The target is a YopX protein domain-containing protein from metagenomes.

Target sequence: MNNIKFRQAIFLGDEFHHWHYWGFIDGAFIGPETNLSSTSEALKNSQMFTTLLDKNKARIYEGDKVKDWHNDYKAVVVEWDEGWSGFAPFINFTNHHQSDMTEVIGNIYESD

Starting minibinder sequence: SLYPGYKLISRYKSGDLALEIEENKEDGSVRITVFRDDKEIGEINLDKEERKDQNRYAKFLFEIIKSN

Modelled complex:
């Protein structure tokens, strides 16, 4: 259960403000933030932990932008692939990216 | 609710959500049940090998909460 984690983007107005990390954290279940958002909106703004770490041991989440050091010319957004039941770019390509050879360089909610 | 052969090993609660994790010690299988406002909204059963794949658990939990 330690790898069942999510992060919820919290906005003030139209601006990204911070992450609310939820799921199984330190032996407890933390729910999404729903004091100011409906559950539907909270889930819409939530991203899954992939269970993978990057080259710097940083947790890789859905919506992260990752750069593969063996394919330096493009960053890829991490997203669930329904056909492979796993996170692109790590599972669904002939030239698989190894997560520990990639680096998180941003995400879809925060400016580069 | 418990099934024959399953023993509750963990119960978690946060806000309107609760999870109950039950294990069958004979075969190592796990049943996870999700509640919202004390109403069961979903469950999954995983055998000893399947419980190692935590992406499936995370996706299951996300979809159940999203749908309810």

Every structure and every effect on binding described here is computed rather than measured.

Could you tell me whether changing the binder's glutamine 54 to glutamate tends to improve or spoil predicted binding?

Result: It tends to improve it, and this design becomes the baseline. In the binder's helix, Gln54 packed on the target's Met1 and Asn3 and hydrogen-bonded to Asn3's backbone. Glu54 hydrogen-bonds to both Asn3 and the backbone of Met1, so a carboxylate seems to suit this end of the target chain.

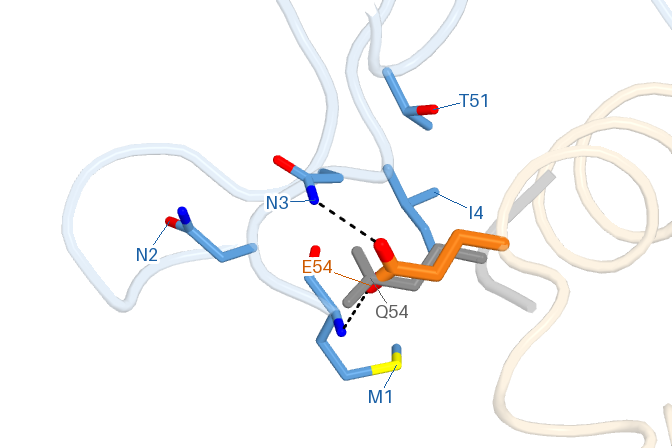
Glutamine 54 to glutamate near target Met1 and Asn3, with the old side chain gray, the new one orange and target residues blue. Here and below, any dashes link polar atoms that lie close in one sampled model; the description keeps to bonds found in a majority of the models.

Does lysine 59 to arginine make this a weaker predicted binder?

Result: No, a stronger one, and the substitution is kept. This helix position still packs on the target's Met48 and Trp80, while its salt bridge moves from Glu82 to Glu62. Arginine's broad charged tip may fit better between these acids, although binder Asn55 loses contact with Trp80.

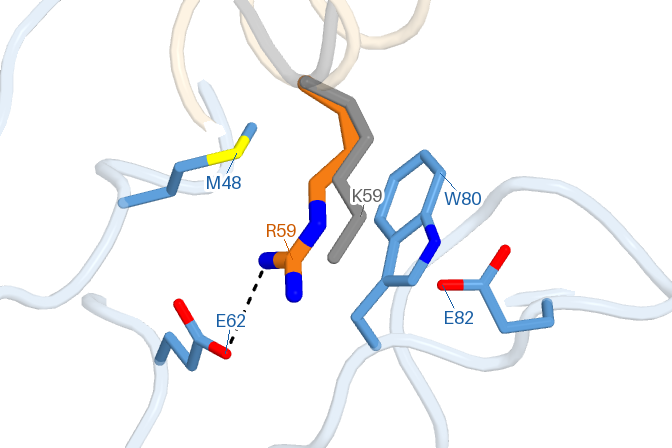
Lysine 59 to arginine, with target Met48, Glu62, Trp80 and Glu82.

Is combining glutamate 54 to leucine, leucine 61 to alanine and phenylalanine 62 to isoleucine beneficial, detrimental or neutral?

Result: Strongly detrimental in the prediction, so the baseline stays. No reliable bound arrangement emerges. All three sit in the helix, where Glu54 supplied hydrogen bonds, Leu61 grazed target Ile4, and Phe62 rested on target Phe6, Trp22, Leu43 and Ser46. This step cannot separate their effects.

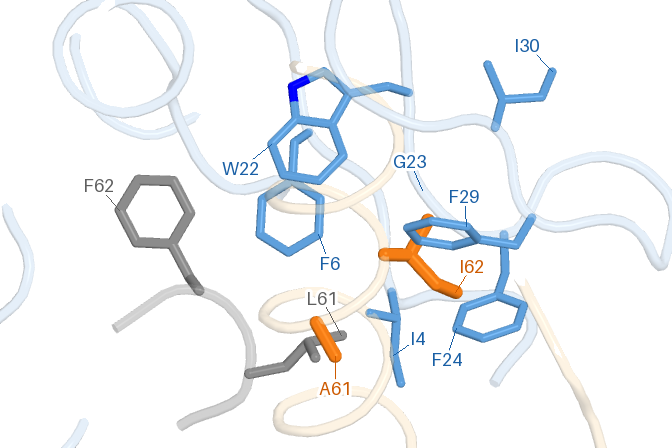
Phenylalanine 62 to isoleucine and leucine 61 to alanine, overlaid on the earlier pose near target Ile4, Phe6 and Trp22.

Do glycine 42 to alanine, glutamate 54 to phenylalanine and phenylalanine 62 to arginine together improve or spoil predicted binding?

Result: They spoil it badly and are dropped. The model cannot place the binder with confidence. Gly42, in the fourth strand, had no consistent target contact. Losing Glu54's hydrogen bonds or putting a charge on Phe62's largely hydrophobic patch could each be costly.

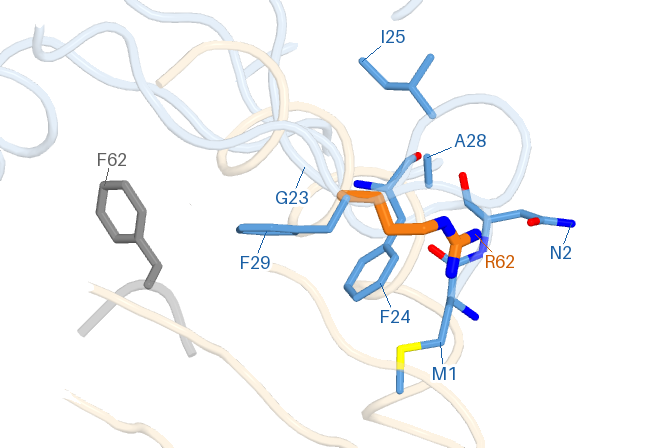
Phenylalanine 62 to arginine, overlaid on the earlier pose near target Phe24 and Phe29.

Does arginine 36 to leucine weaken predicted binding?

Result: Yes, so arginine stays. From the third strand, Arg36 packed on target Thr39, which the shorter leucine only brushes. Binder Leu17 also loses target Pro32, while Glu54 gains a hydrogen bond to Asn3's backbone. Reach probably matters at position 36.

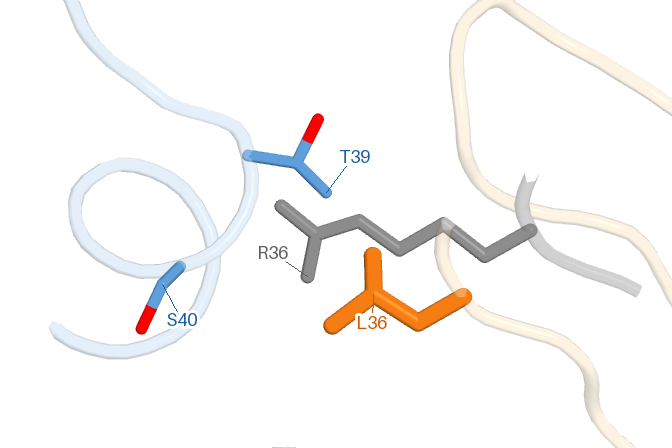
Arginine 36 to leucine beside target Thr39 and Ser40.

Choose one label for alanine 58 to histidine: beneficial, detrimental or neutral.

Result: Detrimental to predicted binding, and not kept. Ala58, in the helix, packed on target Ile4. Histidine adds packing on Phe6 and Met48 and hydrogen bonds to the backbones of Asn3 and Phe49. However, binder Phe62 trades target Leu43 for Met48, suggesting that the ring shifts the helix. More contacts need not mean a better fit.

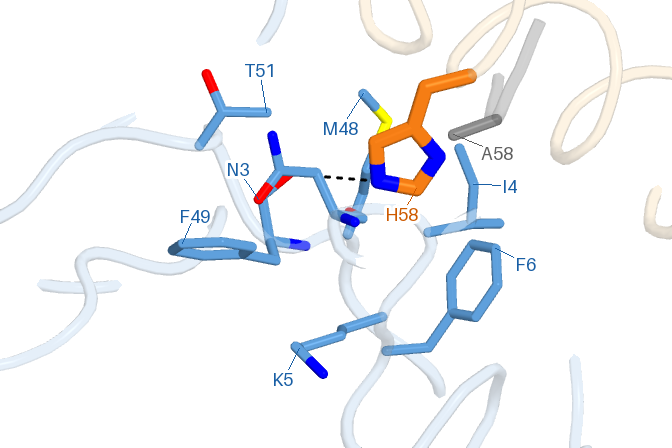
Alanine 58 to histidine among target Asn3, Ile4, Phe6, Met48 and Phe49.

Would you expect arginine 56 to lysine to improve or spoil binding?

Result: It tends to spoil predicted binding, so the baseline holds. Arg56, in the helix, lightly touched target Ser85. Lysine keeps the charge but has no steady partner, while binder Ala58 gains target Met48. These small changes do not clearly explain the loss.

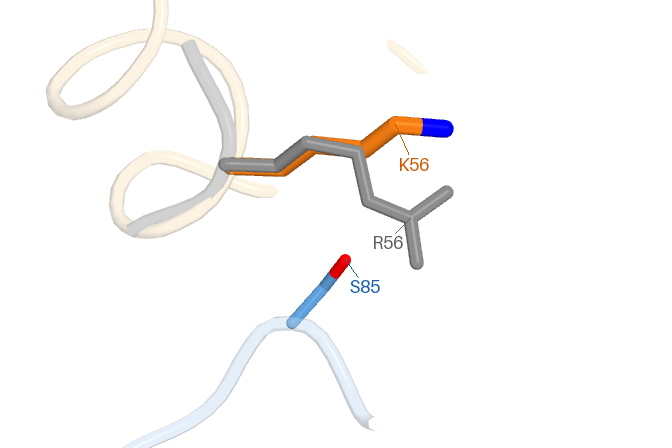
Arginine 56 to lysine near target Ser85.

Does alanine 58 to phenylalanine make a weaker predicted binder?

Result: Yes, weaker, and alanine stays. The ring keeps target Ile4 and adds Asn3, but binder Tyr57 loses Met1 and Ile4, and binder Phe62 again loses Leu43. As with histidine, bulk here seems to unseat neighbors in the helix.

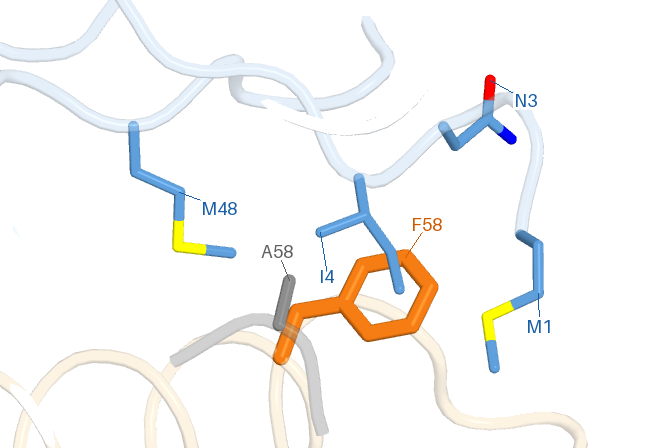
Alanine 58 to phenylalanine beside target Asn3 and Ile4.

Which label fits glutamate 54 to leucine alone: beneficial, detrimental or neutral?

Result: Strongly detrimental in the model, which finds no dependable complex, so glutamate stays. Leucine's side chain cannot hydrogen-bond to target Met1 or Asn3, a likely cause. This substitution could by itself account for the earlier loss with Ala61 and Ile62, leaving their effects unknown.

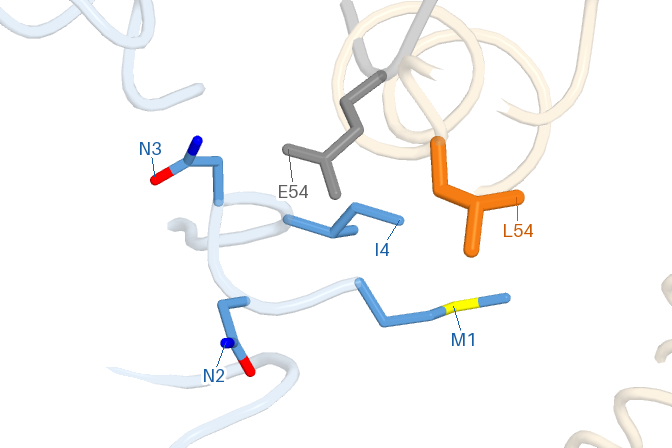
Glutamate 54 to leucine, overlaid on the earlier pose near target Met1 and Asn3.

Do tyrosine 12 to methionine, aspartate 16 to serine and tyrosine 57 to phenylalanine together improve or spoil predicted binding?

Result: They improve it greatly, and all three enter the baseline. Met12, in the first strand, keeps tyrosine's packing on target Phe24 and Phe29. Ser16, in a loop, gives up aspartate's hydrogen bond to target Thr39. Phe57, in the helix, still packs on target Met1 and Ile4.

Elsewhere, binder Glu54, Asn55 and Ala58 gain packing on Ile4, Trp80 and Phe6, respectively. Asn55 loses a hydrogen bond to Thr50's backbone, and Arg59 loses Glu62, pairing with Glu82 in this baseline. Removing hydroxyls and a charge near hydrophobic surface may help, but no single substitution can take the credit.

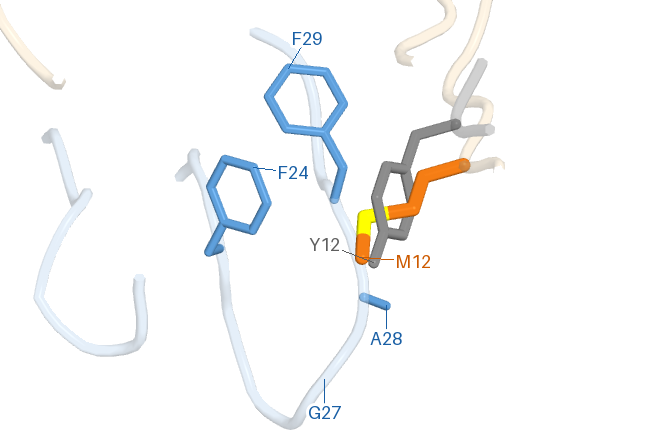
Tyrosine 12 to methionine beside target Phe24, Ala28 and Phe29.

Does leucine 17 to phenylalanine weaken predicted binding?

Result: Yes, greatly, so leucine stays. Leu17, in the second strand, packed on target Phe29, whereas the ring lies against Pro32 instead. Binder Met12, Ile32 and Ala58 gain contacts, but these apparently cannot replace leucine's fit against Phe29.

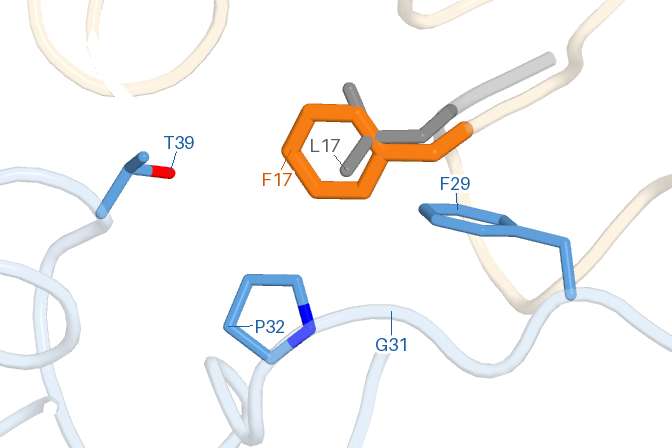
Leucine 17 to phenylalanine near target Phe29 and Pro32.

Choose one label for glycine 15 to lysine, arginine 56 to lysine and alanine 58 to histidine together: beneficial, detrimental or neutral.

Result: Strongly detrimental to predicted binding, and none is kept. The binder's placement becomes uncertain. Gly15, in a loop, had no regular partner, while Arg56 packed on target Ser85 and Ala58 on Ile4 and Phe6. Both helix substitutions were unfavorable alone earlier, so Lys15 cannot be judged.

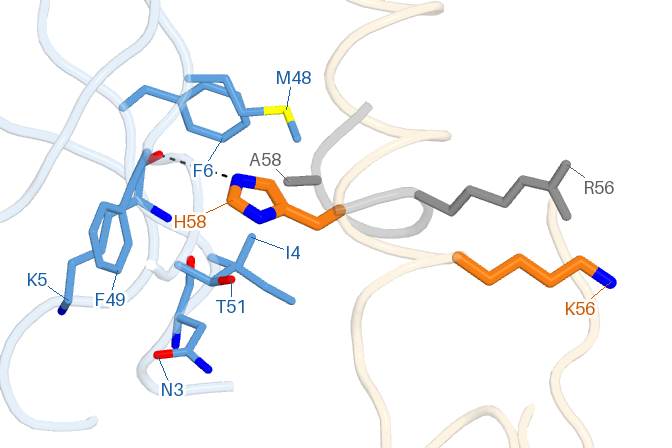
Alanine 58 to histidine and arginine 56 to lysine, with target Ile4, Phe6 and Met48.

Could you say whether glutamate 54 to proline tends to improve or spoil predicted binding?

Result: It tends to spoil it, and the baseline stands. Proline packs on target Asn3 and Thr51 but loses glutamate's hydrogen bonds and its contact with Ile4, while binder Phe57 gains target Phe24. This again suggests a need for a polar side chain, though the contacts do not explain why proline costs less than leucine did.

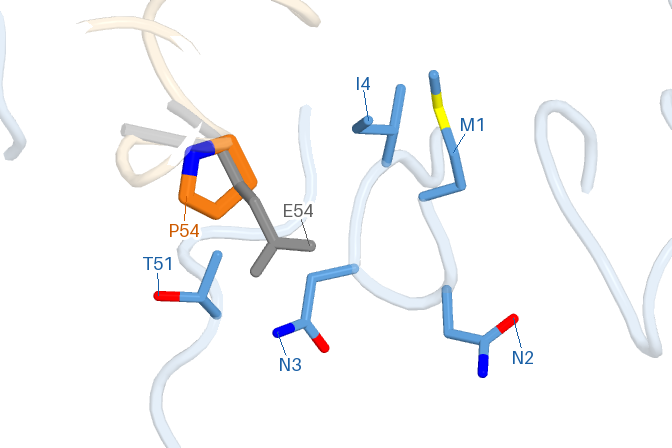
Glutamate 54 to proline near target Met1, Asn3 and Thr51.

Does arginine 59 to threonine make a weaker predicted binder?

Result: Yes, far weaker, with no trustworthy binding position, so arginine stays. Short, uncharged threonine probably cannot reproduce the packing on target Met48 and Trp80, and it cannot form the salt bridge with Glu82.

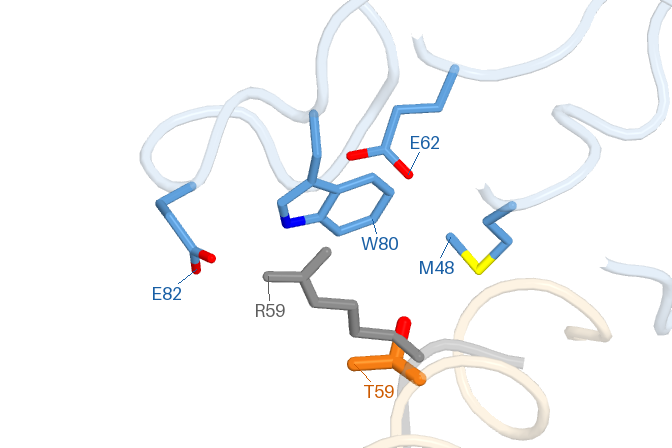
Arginine 59 to threonine, with target Met48, Trp80 and Glu82.

On the current baseline, is alanine 58 to histidine alone beneficial, detrimental or neutral?

Result: Strongly detrimental in the prediction, so it is discarded. This time no convincing complex appears. Ala58 now packs on both target Ile4 and Phe6, and that closer fit may leave even less room for a ring.

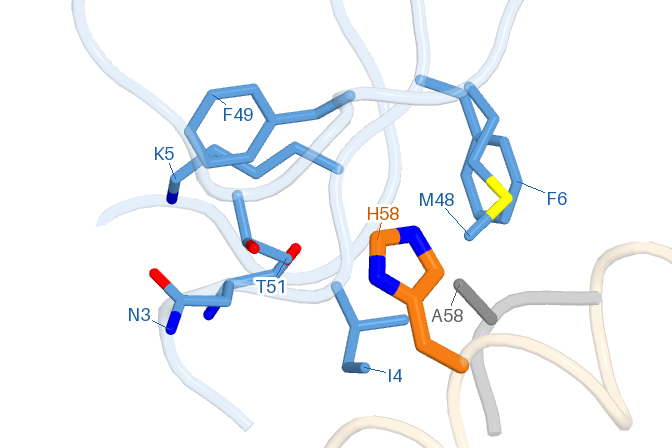
Alanine 58 to histidine near target Ile4, Phe6 and Met48.

Does arginine 59 to phenylalanine tend to improve or spoil predicted binding?

Result: It tends to spoil it, and arginine remains. The ring only skims target Met48 and loses Trp80 and the Glu82 salt bridge, although binder Phe57 gains Phe24 and Ala58 gains Met48. Hydrophobic bulk seems a poor replacement for a long, positive side chain.

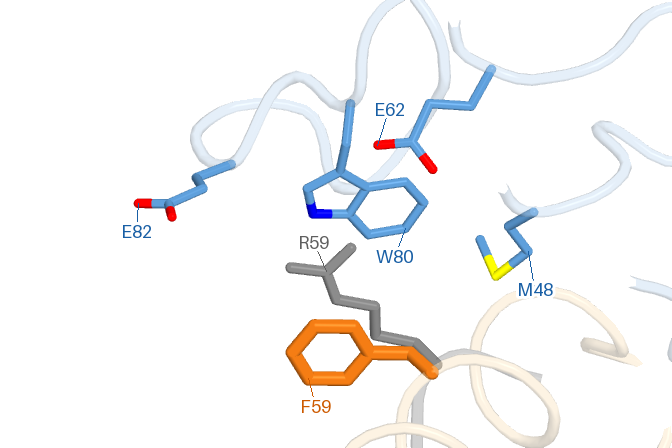
Arginine 59 to phenylalanine, with target Met48, Trp80 and Glu82.

The best design carries Met12, Ser16, Glu54, Phe57 and Arg59. It is predicted to bind far better than the start, with a confidently modelled interface.

Final sequence: SLYPGYKLISRMKSGSLALEIEENKEDGSVRITVFRDDKEIGEINLDKEERKDENRFARFLFEIIKSN

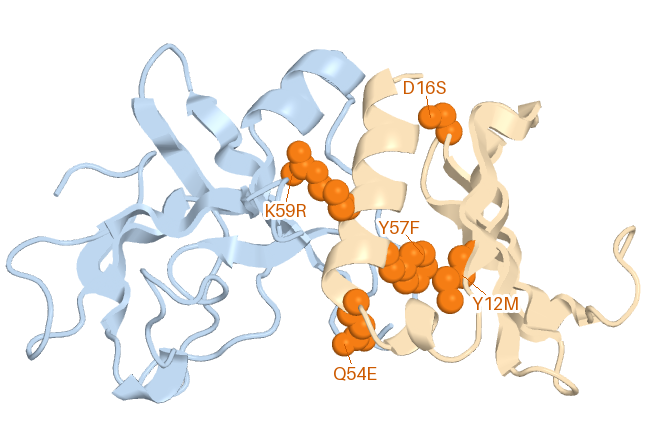
The whole final complex, with the target pale blue, the binder pale orange and side chains that differ from the start as orange spheres.

Against this target, the predictions favor hydrophobic packing supported by well-placed polar groups. On the binder's strands, Met12, Leu17 and Leu19 cover the target's Phe24 and Phe29 patch, and Ser14 hydrogen-bonds to the backbone of target Gly31. On the helix, Phe57 covers target Met1 and Ile4, while Phe62 and Ile65 meet Trp22 and Leu43. Phe62 was never changed alone, so its importance is inferred from its contacts.

The clearest predicted preferences are a hydrogen-bonding glutamate at binder position 54, a small alanine at 58, and an arginine at 59 that lies along target Met48 and Trp80 and reaches an acid. The predictions also favor keeping arginine at 36 and 56, and avoiding nonpolar residues at 54, rings at 17 and 58, and uncharged residues at 59.